The target is a helix-turn-helix domain-containing protein from Flavobacteriaceae.

Target sequence: MSESFSLELKNKLEHLMSSEKLYLRHELRLDDIAELLDISRHHASQVINENFNLNFYDFVNAYRIEEAKAKLCSGFENSSESISDIAYQCGFNNRVSFYKAFKKITHTTPTEFMIRAA

Starting minibinder: MSKRERILAGLSPEARRFYEDIKREYRDDKEEEGEDEDGDEIDDEILRIFLAFIAESALENGKISKEKALKLFELIERLEQ

A model of the two together, with the target as the first chain:
């Protein structure tokens, strides 16, 4: 895959993630990315790894956690929502998966982040 | 007896069921690149998650302050074994 084609796919992927918010889909799979980019599953993984230095799991979770951080900064004062509610809104299937991803990326717990953001 | 084993031995039946639910959910989370993790590190992380959720519940229910919760999260991260 040429550098220019890889960059084109990176840009298309970033656009799809942001405009369609693919990361909010609870059952998003690498095959779905491959179909949207019209490439093989192997090449989709390669585009993600080479351009973002992440595997598919971590790539999707990075977007999900950025969404979660924004909600936690505003949700403390304005909402009856729980941390579990925020996790599900951001595409996680359960609170444990959310905690794992949040801590891996931010090095802090969701609750600690929320308290410090207030 | 490890610190993890002492903590687990002291749990009420209700708390133990909650711990087992967390353990199950942790292990069902399989979107990894096939990386193997040390079993003791996994068990320690499951315990940390369990304790963090207990602290969070206490904060949400008004049983502890935000300051106390932050101190508990720090202690949880420093657990060994």
């Amino acid at each position: 895959m040429s550098e220019s084609f890889s960059l084109e796919l990176k840009n298309k992927l970033e656009h799809l993630m942001s405009s369609e918010k693919l990361y909010l889909r609870h059952e998003l799979r690498l095959d779905d990315i491959a179909e949207l980019l019209d490439i093989s599953r192997h090449h989709a993984s390669q585009v993600i790894n080479e351009n973002f230095n992440l595997n598919f799991y971590d790539f999707v979770n990075a977007y999900r956690i950025e969404e979660a951080k924004a909600k936690l900064c505003s949700g403390f004062e304005n909402s009856s929502e729980s941390i579990s509610d925020i996790a599900y809104q951001c595409g996680f299937n359960n609170r444990v998966s959310f905690y794992k991803a949040f801590k891996k990326i931010t090095h802090t717990t969701p609750t600690e982040f929320m308290i410090r953001a207030a | 007896m490890s610190k993890r084993e002492r903590i687990l031995a002291g749990l009420s039946p209700e708390a133990r069921r909650f711990y087992e639910d967390i353990k199950r959910e942790y292990r069902d989370d399989k979107e990894e690149e096939g990386e193997d993790e040390d079993g003791d590190e996994i068990d320690d992380e499951i315990l940390r998650i369990f304790l963090a959720f207990i602290a969070e519940s206490a904060l949400e229910n008004g049983k502890i302050s935000k300051e106390k919760a932050l101190k508990l999260f720090e202690l949880i991260e420093r657990l060994e074994q």

All structures and changes in binding described here were computational predictions, and none was checked by experiment.

The first variant put serine in place of the binder's Met1 and leucine in place of Glu25, and it was predicted to be helpful. Position 1, in a loop, made no lasting contact with either side chain. Leu25, on helix 2, lay against the target's Asn94 and Val96, as the glutamate had. A carboxylate is costly to shield from water, so removing one beside a nonpolar valine was the likely benefit. Both mutations were kept, and this variant became the parent.

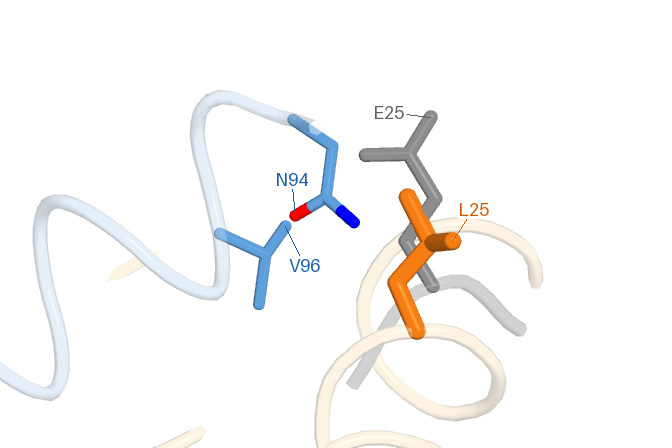
Leucine in place of Glu25 near target Asn94 and Val96, with the old side chain gray, the new one orange and target residues blue. These views use one predicted model apiece and draw its polar contacts as dashes; some don't hold up in repeat predictions, and the text doesn't count them.

Serine in place of Asp29, with isoleucine in place of Phe53, was expected to reduce affinity. Ser29 hydrogen-bonded to target Lys100 but gave up the aspartate's salt bridge to it and hydrogen bond to Ser97. On helix 3, Phe53 had covered the target's Arg95, Val96 and Tyr99, whereas isoleucine missed Val96. Either loss could have mattered, and neither mutation was kept.

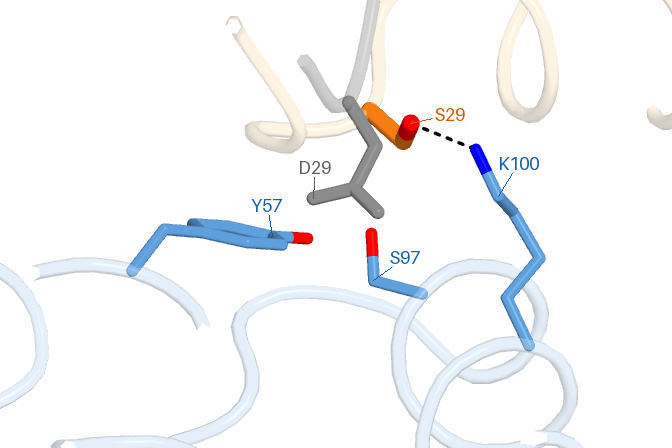
Serine in place of Asp29, with target Tyr57, Ser97 and Lys100.

With valine in place of Ile22 and aspartate in place of Glu35, the predicted effect was neutral. The shorter valine on helix 2 only grazed target Val96, where isoleucine had rested against it, and loop position 35 had no persistent partner either way. The binder's Ile49 and Ala52 settled onto target Tyr99, perhaps making up the difference. The parent stayed.

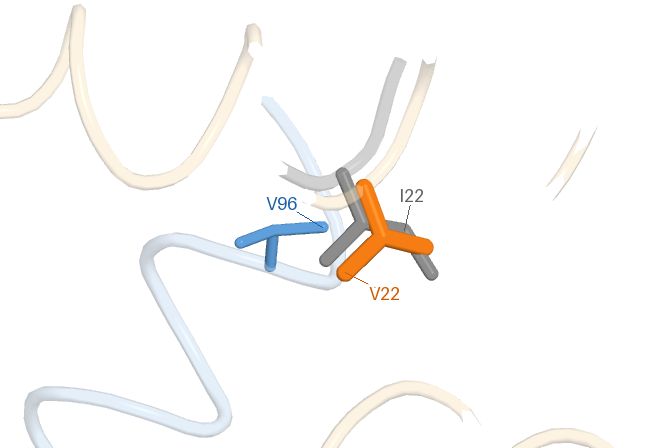
Valine in place of Ile22, beside target Val96.

Lysine in place of Arg48 and alanine in place of Ser57, both on helix 3, were predicted to be harmless but no improvement. Arg48 had held a positive charge near target Lys103. Lysine hardly touched that residue but carried the same charge, so it may have relieved little repulsion. Position 57 stayed out of the interface, and the pair was not adopted.

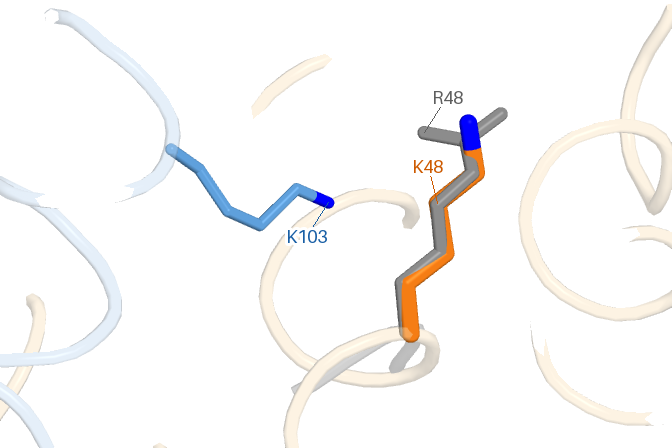
Lysine in place of Arg48, near target Lys103.

A variant with lysine in place of Leu25 and aspartate in place of Phe73 was, by the model, about as likely to bind as the parent, which was retained. Lys25 still lay against target Asn94 and Val96, suggesting that this site did not strictly need leucine. On helix 4, Asp73 traded the ring's contacts with target Thr111 and Glu112 for a hydrogen bond to Thr109, while bringing its negative charge close to Glu112. Gains and losses may have cancelled.

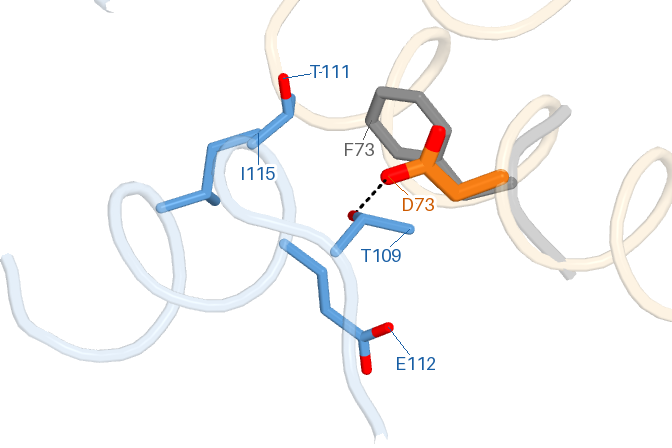
Aspartate in place of Phe73, with target Thr109, Thr111, Glu112 and Ile115.

Valine in place of Phe53, together with alanine in place of Leu70, was predicted to be harmful. Val53 reached target Arg95 but neither Val96 nor Tyr99. Ala70 lost the leucine's hold on the target's Glu112, Ile115 and Arg116. Both mutations removed nonpolar surface from the interface, on helices 3 and 4 respectively, which probably explained the decline. The variant was dropped.

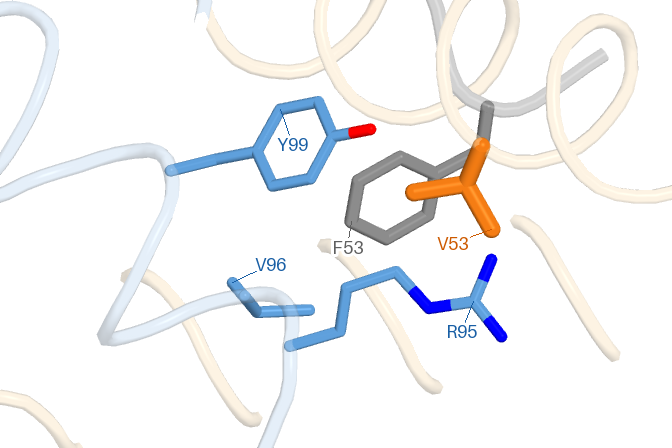
Valine in place of Phe53, with target Arg95, Val96 and Tyr99.

For tyrosine in place of Glu45 and phenylalanine in place of Ala69, the predicted effect was strongly negative. Glu45, on helix 3, had formed a salt bridge with target Lys103, while the uncharged tyrosine leaned on Tyr99 instead. Phe69 pressed against target Thr111 and Ile115, where alanine had only brushed Ile115. The lost charge pair, crowding by the new ring, or both may have outweighed the added contact. The parent was unchanged.

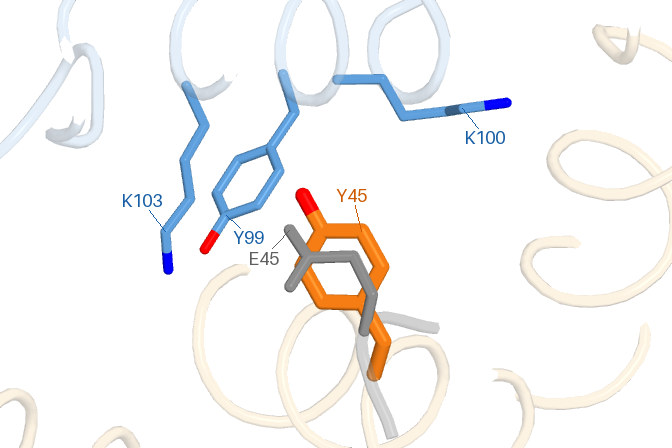
Tyrosine in place of Glu45, with target Tyr99, Lys100 and Lys103.

Putting glutamate in place of Asp29 and tryptophan in place of Phe53 made the design less likely to bind, by the model. Glu29 hydrogen-bonded to target Tyr57 and touched Ser97 and Lys100, but the salt bridge to Lys100 was gone. Tryptophan, despite its size, met target Arg95 and left Val96 and Tyr99 behind, so a larger aromatic ring apparently could not sit as phenylalanine had. Both mutations were discarded.

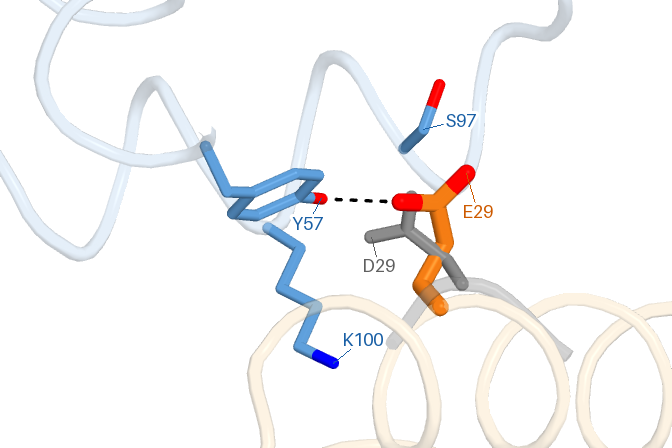
Glutamate in place of Asp29, with target Tyr57, Ser97 and Lys100.

Next came tyrosine in place of Glu31 with valine in place of Phe53, a pair expected to reduce affinity. Glu31 had scarcely reached target Tyr57, whereas the tyrosine lay against Tyr57 and Lys100 and hydrogen-bonded to Asp58 and Lys104. Val53 held on to target Arg95 and Tyr99 but lost Val96. The new contacts from helix 2 seemingly could not pay for the missing phenyl ring, and the parent stayed.

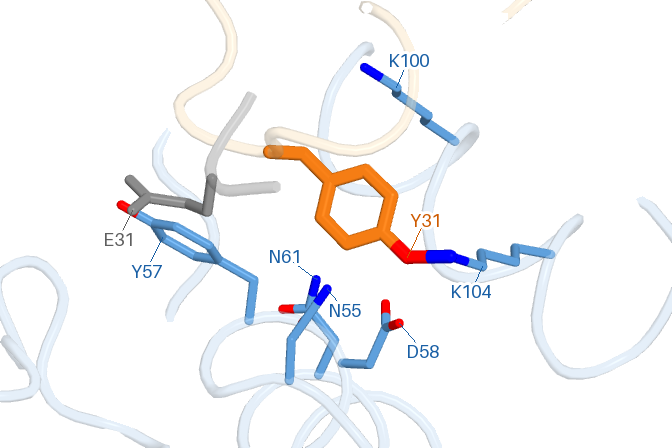
Tyrosine in place of Glu31, with target residues including Tyr57, Asp58, Lys100 and Lys104.

Arginine in place of Tyr26 and proline in place of Leu59 were predicted to be very harmful and were rejected. The variant could not be placed reliably on the target, so there were no new contacts to interpret. Tyr26 had rested on target Val96 and Lys100, and an arginine there might repel the lysine. Leu59 had only skimmed target Thr111 and Ile115, but proline lacks the backbone hydrogen that helices depend on and may have disrupted helix 3.

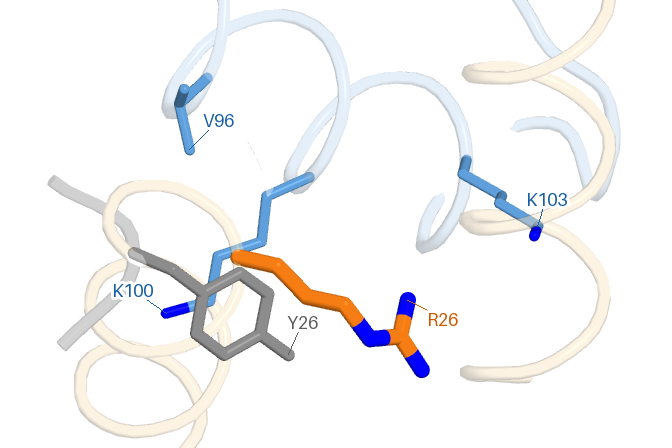
Arginine in place of Tyr26, overlaid on the parent's pose, with target Val96, Lys100 and Lys103.

Threonine in place of Ile22, paired with lysine in place of Arg78, was expected to leave affinity about the same. Threonine branches at the same carbon as isoleucine, which may be why it preserved the contact with target Val96. Position 78, on helix 4, did not engage the target before or after. Neither mutation was carried forward.

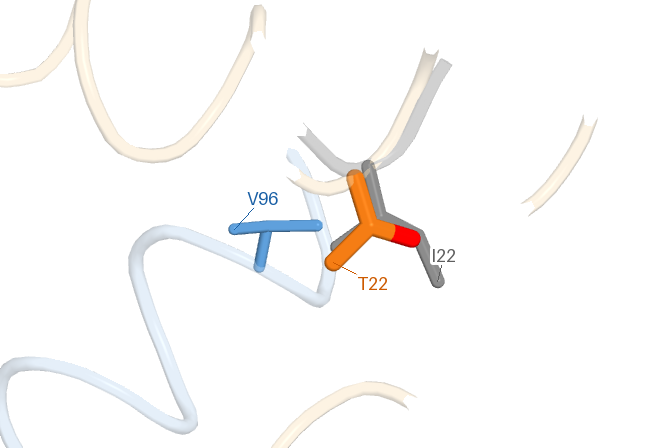
Threonine in place of Ile22, beside target Val96.

With glutamate back in place of Leu25 and leucine in place of Glu45, the predicted effect was negative. Glu25 touched target Val96 but no longer Asn94, and Leu45 lost the salt bridge to target Lys103 without finding another partner. This fitted the earlier hints that an acid was unwelcome at 25 and useful at 45, though the two effects could not be separated. The parent was kept.

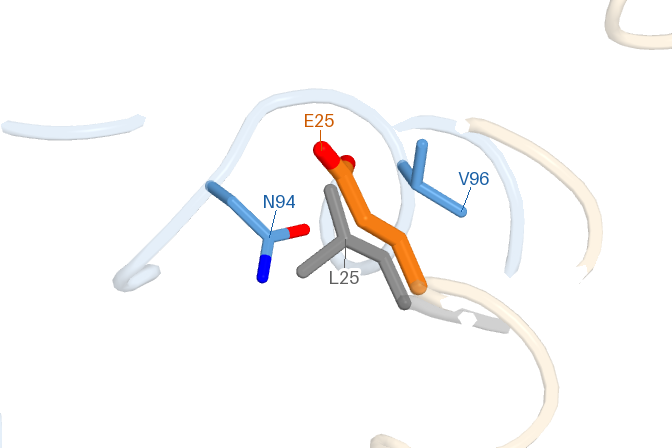
Glutamate in place of Leu25, with target Asn94 and Val96.

On helix 4, methionine in place of Leu70 and valine in place of Glu77 were predicted to be harmful and were not kept. Methionine met the same target residues as leucine, namely Glu112, Ile115 and Arg116. Valine could not replace the salt bridge from the binder's Glu77 to target Lys103. That loss seemed the likelier cause, although the more flexible methionine may have carried its own cost.

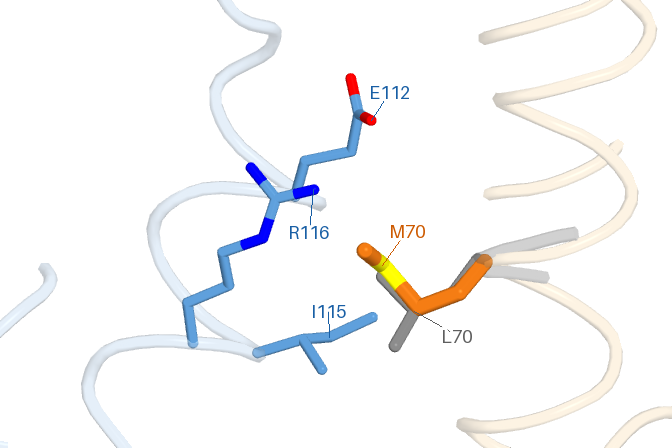
Methionine in place of Leu70, with target Glu112, Ile115 and Arg116.

Alanine in place of Asp29 and valine in place of Glu31 were predicted to be harmless, without displacing the parent. Ala29 still touched target Lys100 but lost the salt bridge to it and the hydrogen bond to Ser97, while Val31 gave up a marginal contact with Tyr57. The binder's Glu32 and Glu33 moved against target Tyr57. The aspartate's polar bonds may have been worth little overall, as often happens when water competes for the same groups.

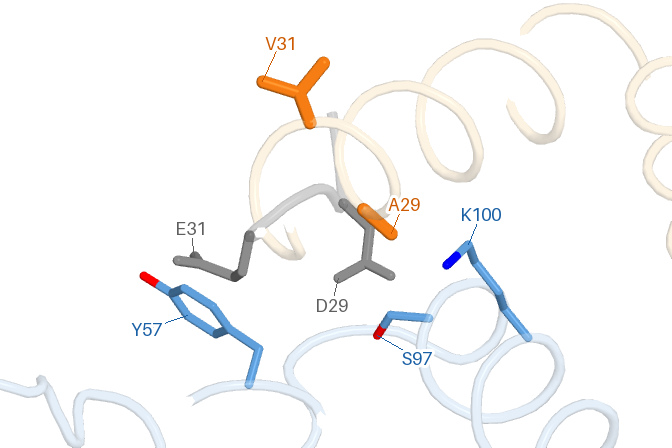
Alanine in place of Asp29 and valine in place of Glu31, with target Tyr57, Ser97 and Lys100.

Valine in place of Lys30, with aspartate in place of Glu56, was expected to enhance affinity. Lys30 had made no lasting contact, and valine just brushed target Lys100. Asp56 kept the salt bridge to target Arg95 and the hydrogen bond to Thr111, and now sat snugly against that threonine, while letting go of Ile83 and Tyr99. A shorter acid has less freedom to lose on binding, and removing a positive charge near target Lys100 might also have helped, but neither mutation was tested alone. This variant became the new parent.

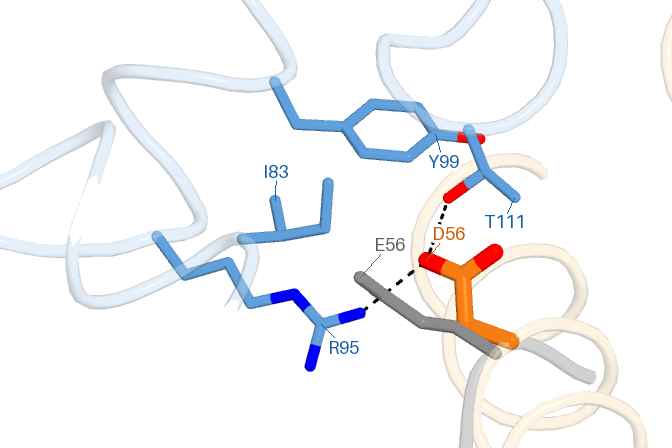
Aspartate in place of Glu56, with target Ile83, Arg95, Tyr99 and Thr111.

Against that parent, isoleucine in place of both Phe53 and Leu59 left the design much less likely to bind, by the model. Ile53 again reached target Arg95 and Tyr99 but not Val96, and the binder's Glu45 lost its salt bridge to target Lys103. Ile59 gained contact with target Thr111, yet isoleucine suits a helix less well than leucine, and the two substitutions may have shifted helix 3. Both were dropped.

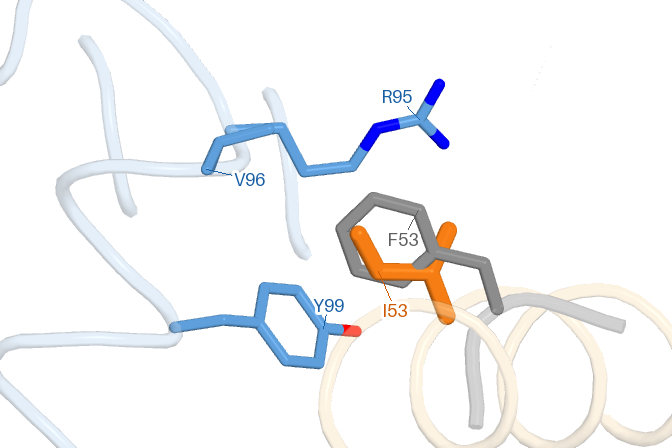
Isoleucine in place of Phe53, with target Arg95, Val96 and Tyr99.

For alanine in place of Asp29 with tyrosine in place of Phe73, the predicted effect was neutral, so the parent stood. Ala29 stayed against target Lys100 but shed the salt bridge and the hydrogen bonds to Tyr57 and Ser97, again suggesting that these were dispensable. Tyr73 lost target Thr109 but kept a ring against Thr111 and Glu112, and its hydroxyl offered no evident advantage.

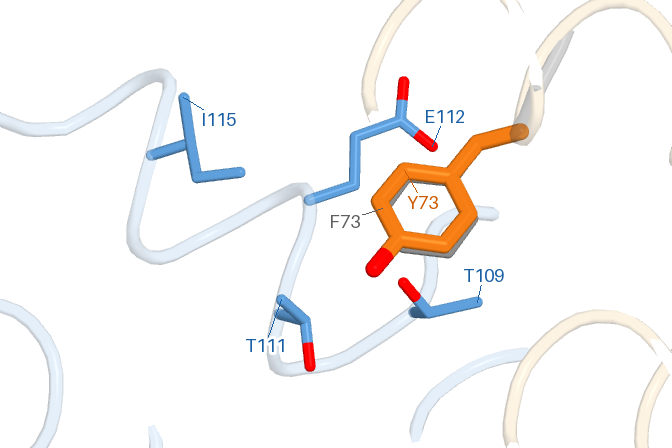
Tyrosine in place of Phe73, with target Thr109, Thr111, Glu112 and Ile115.

The best design overall carried Ser1, Leu25, Val30 and Asp56, and it was predicted to bind better than the starting minibinder, with a confidently modelled interface.

Final sequence: SSKRERILAGLSPEARRFYEDIKRLYRDDVEEEGEDEDGDEIDDEILRIFLAFIADSALENGKISKEKALKLFELIERLEQ

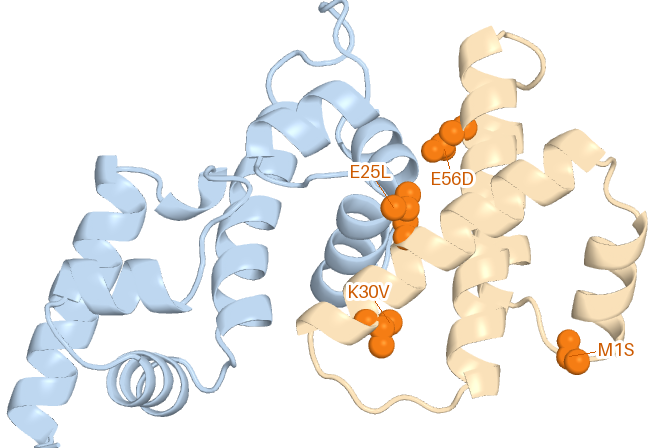
The final complex, with the target pale blue, the binder pale orange and side chains that differ from the start as orange spheres.

Most consistently, the predictions favored phenylalanine at binder position 53, spanning target Arg95, Val96 and Tyr99. Every variant with a smaller or larger residue there fared worse, although each also carried another mutation. Around it, the best design covered target Val96 with Ile22, Leu25 and Tyr26, and set Leu70 against the target helix bearing Ile115. The predictions also favored acids facing the target's basic residues, with Asp56 at Arg95 and the binder's Glu45 and Glu77 at Lys103. Binder positions 22, 29 and 73 appeared more forgiving, accepting valine or threonine, alanine, and tyrosine or aspartate, respectively.

Because the mutations came in pairs, the things to avoid were inferences too: replacing Phe53, returning an acid to position 25, removing the acids facing target Lys103, trimming Leu70, putting a bulky ring at 69, and placing proline or extra beta-branched residues in helix 3.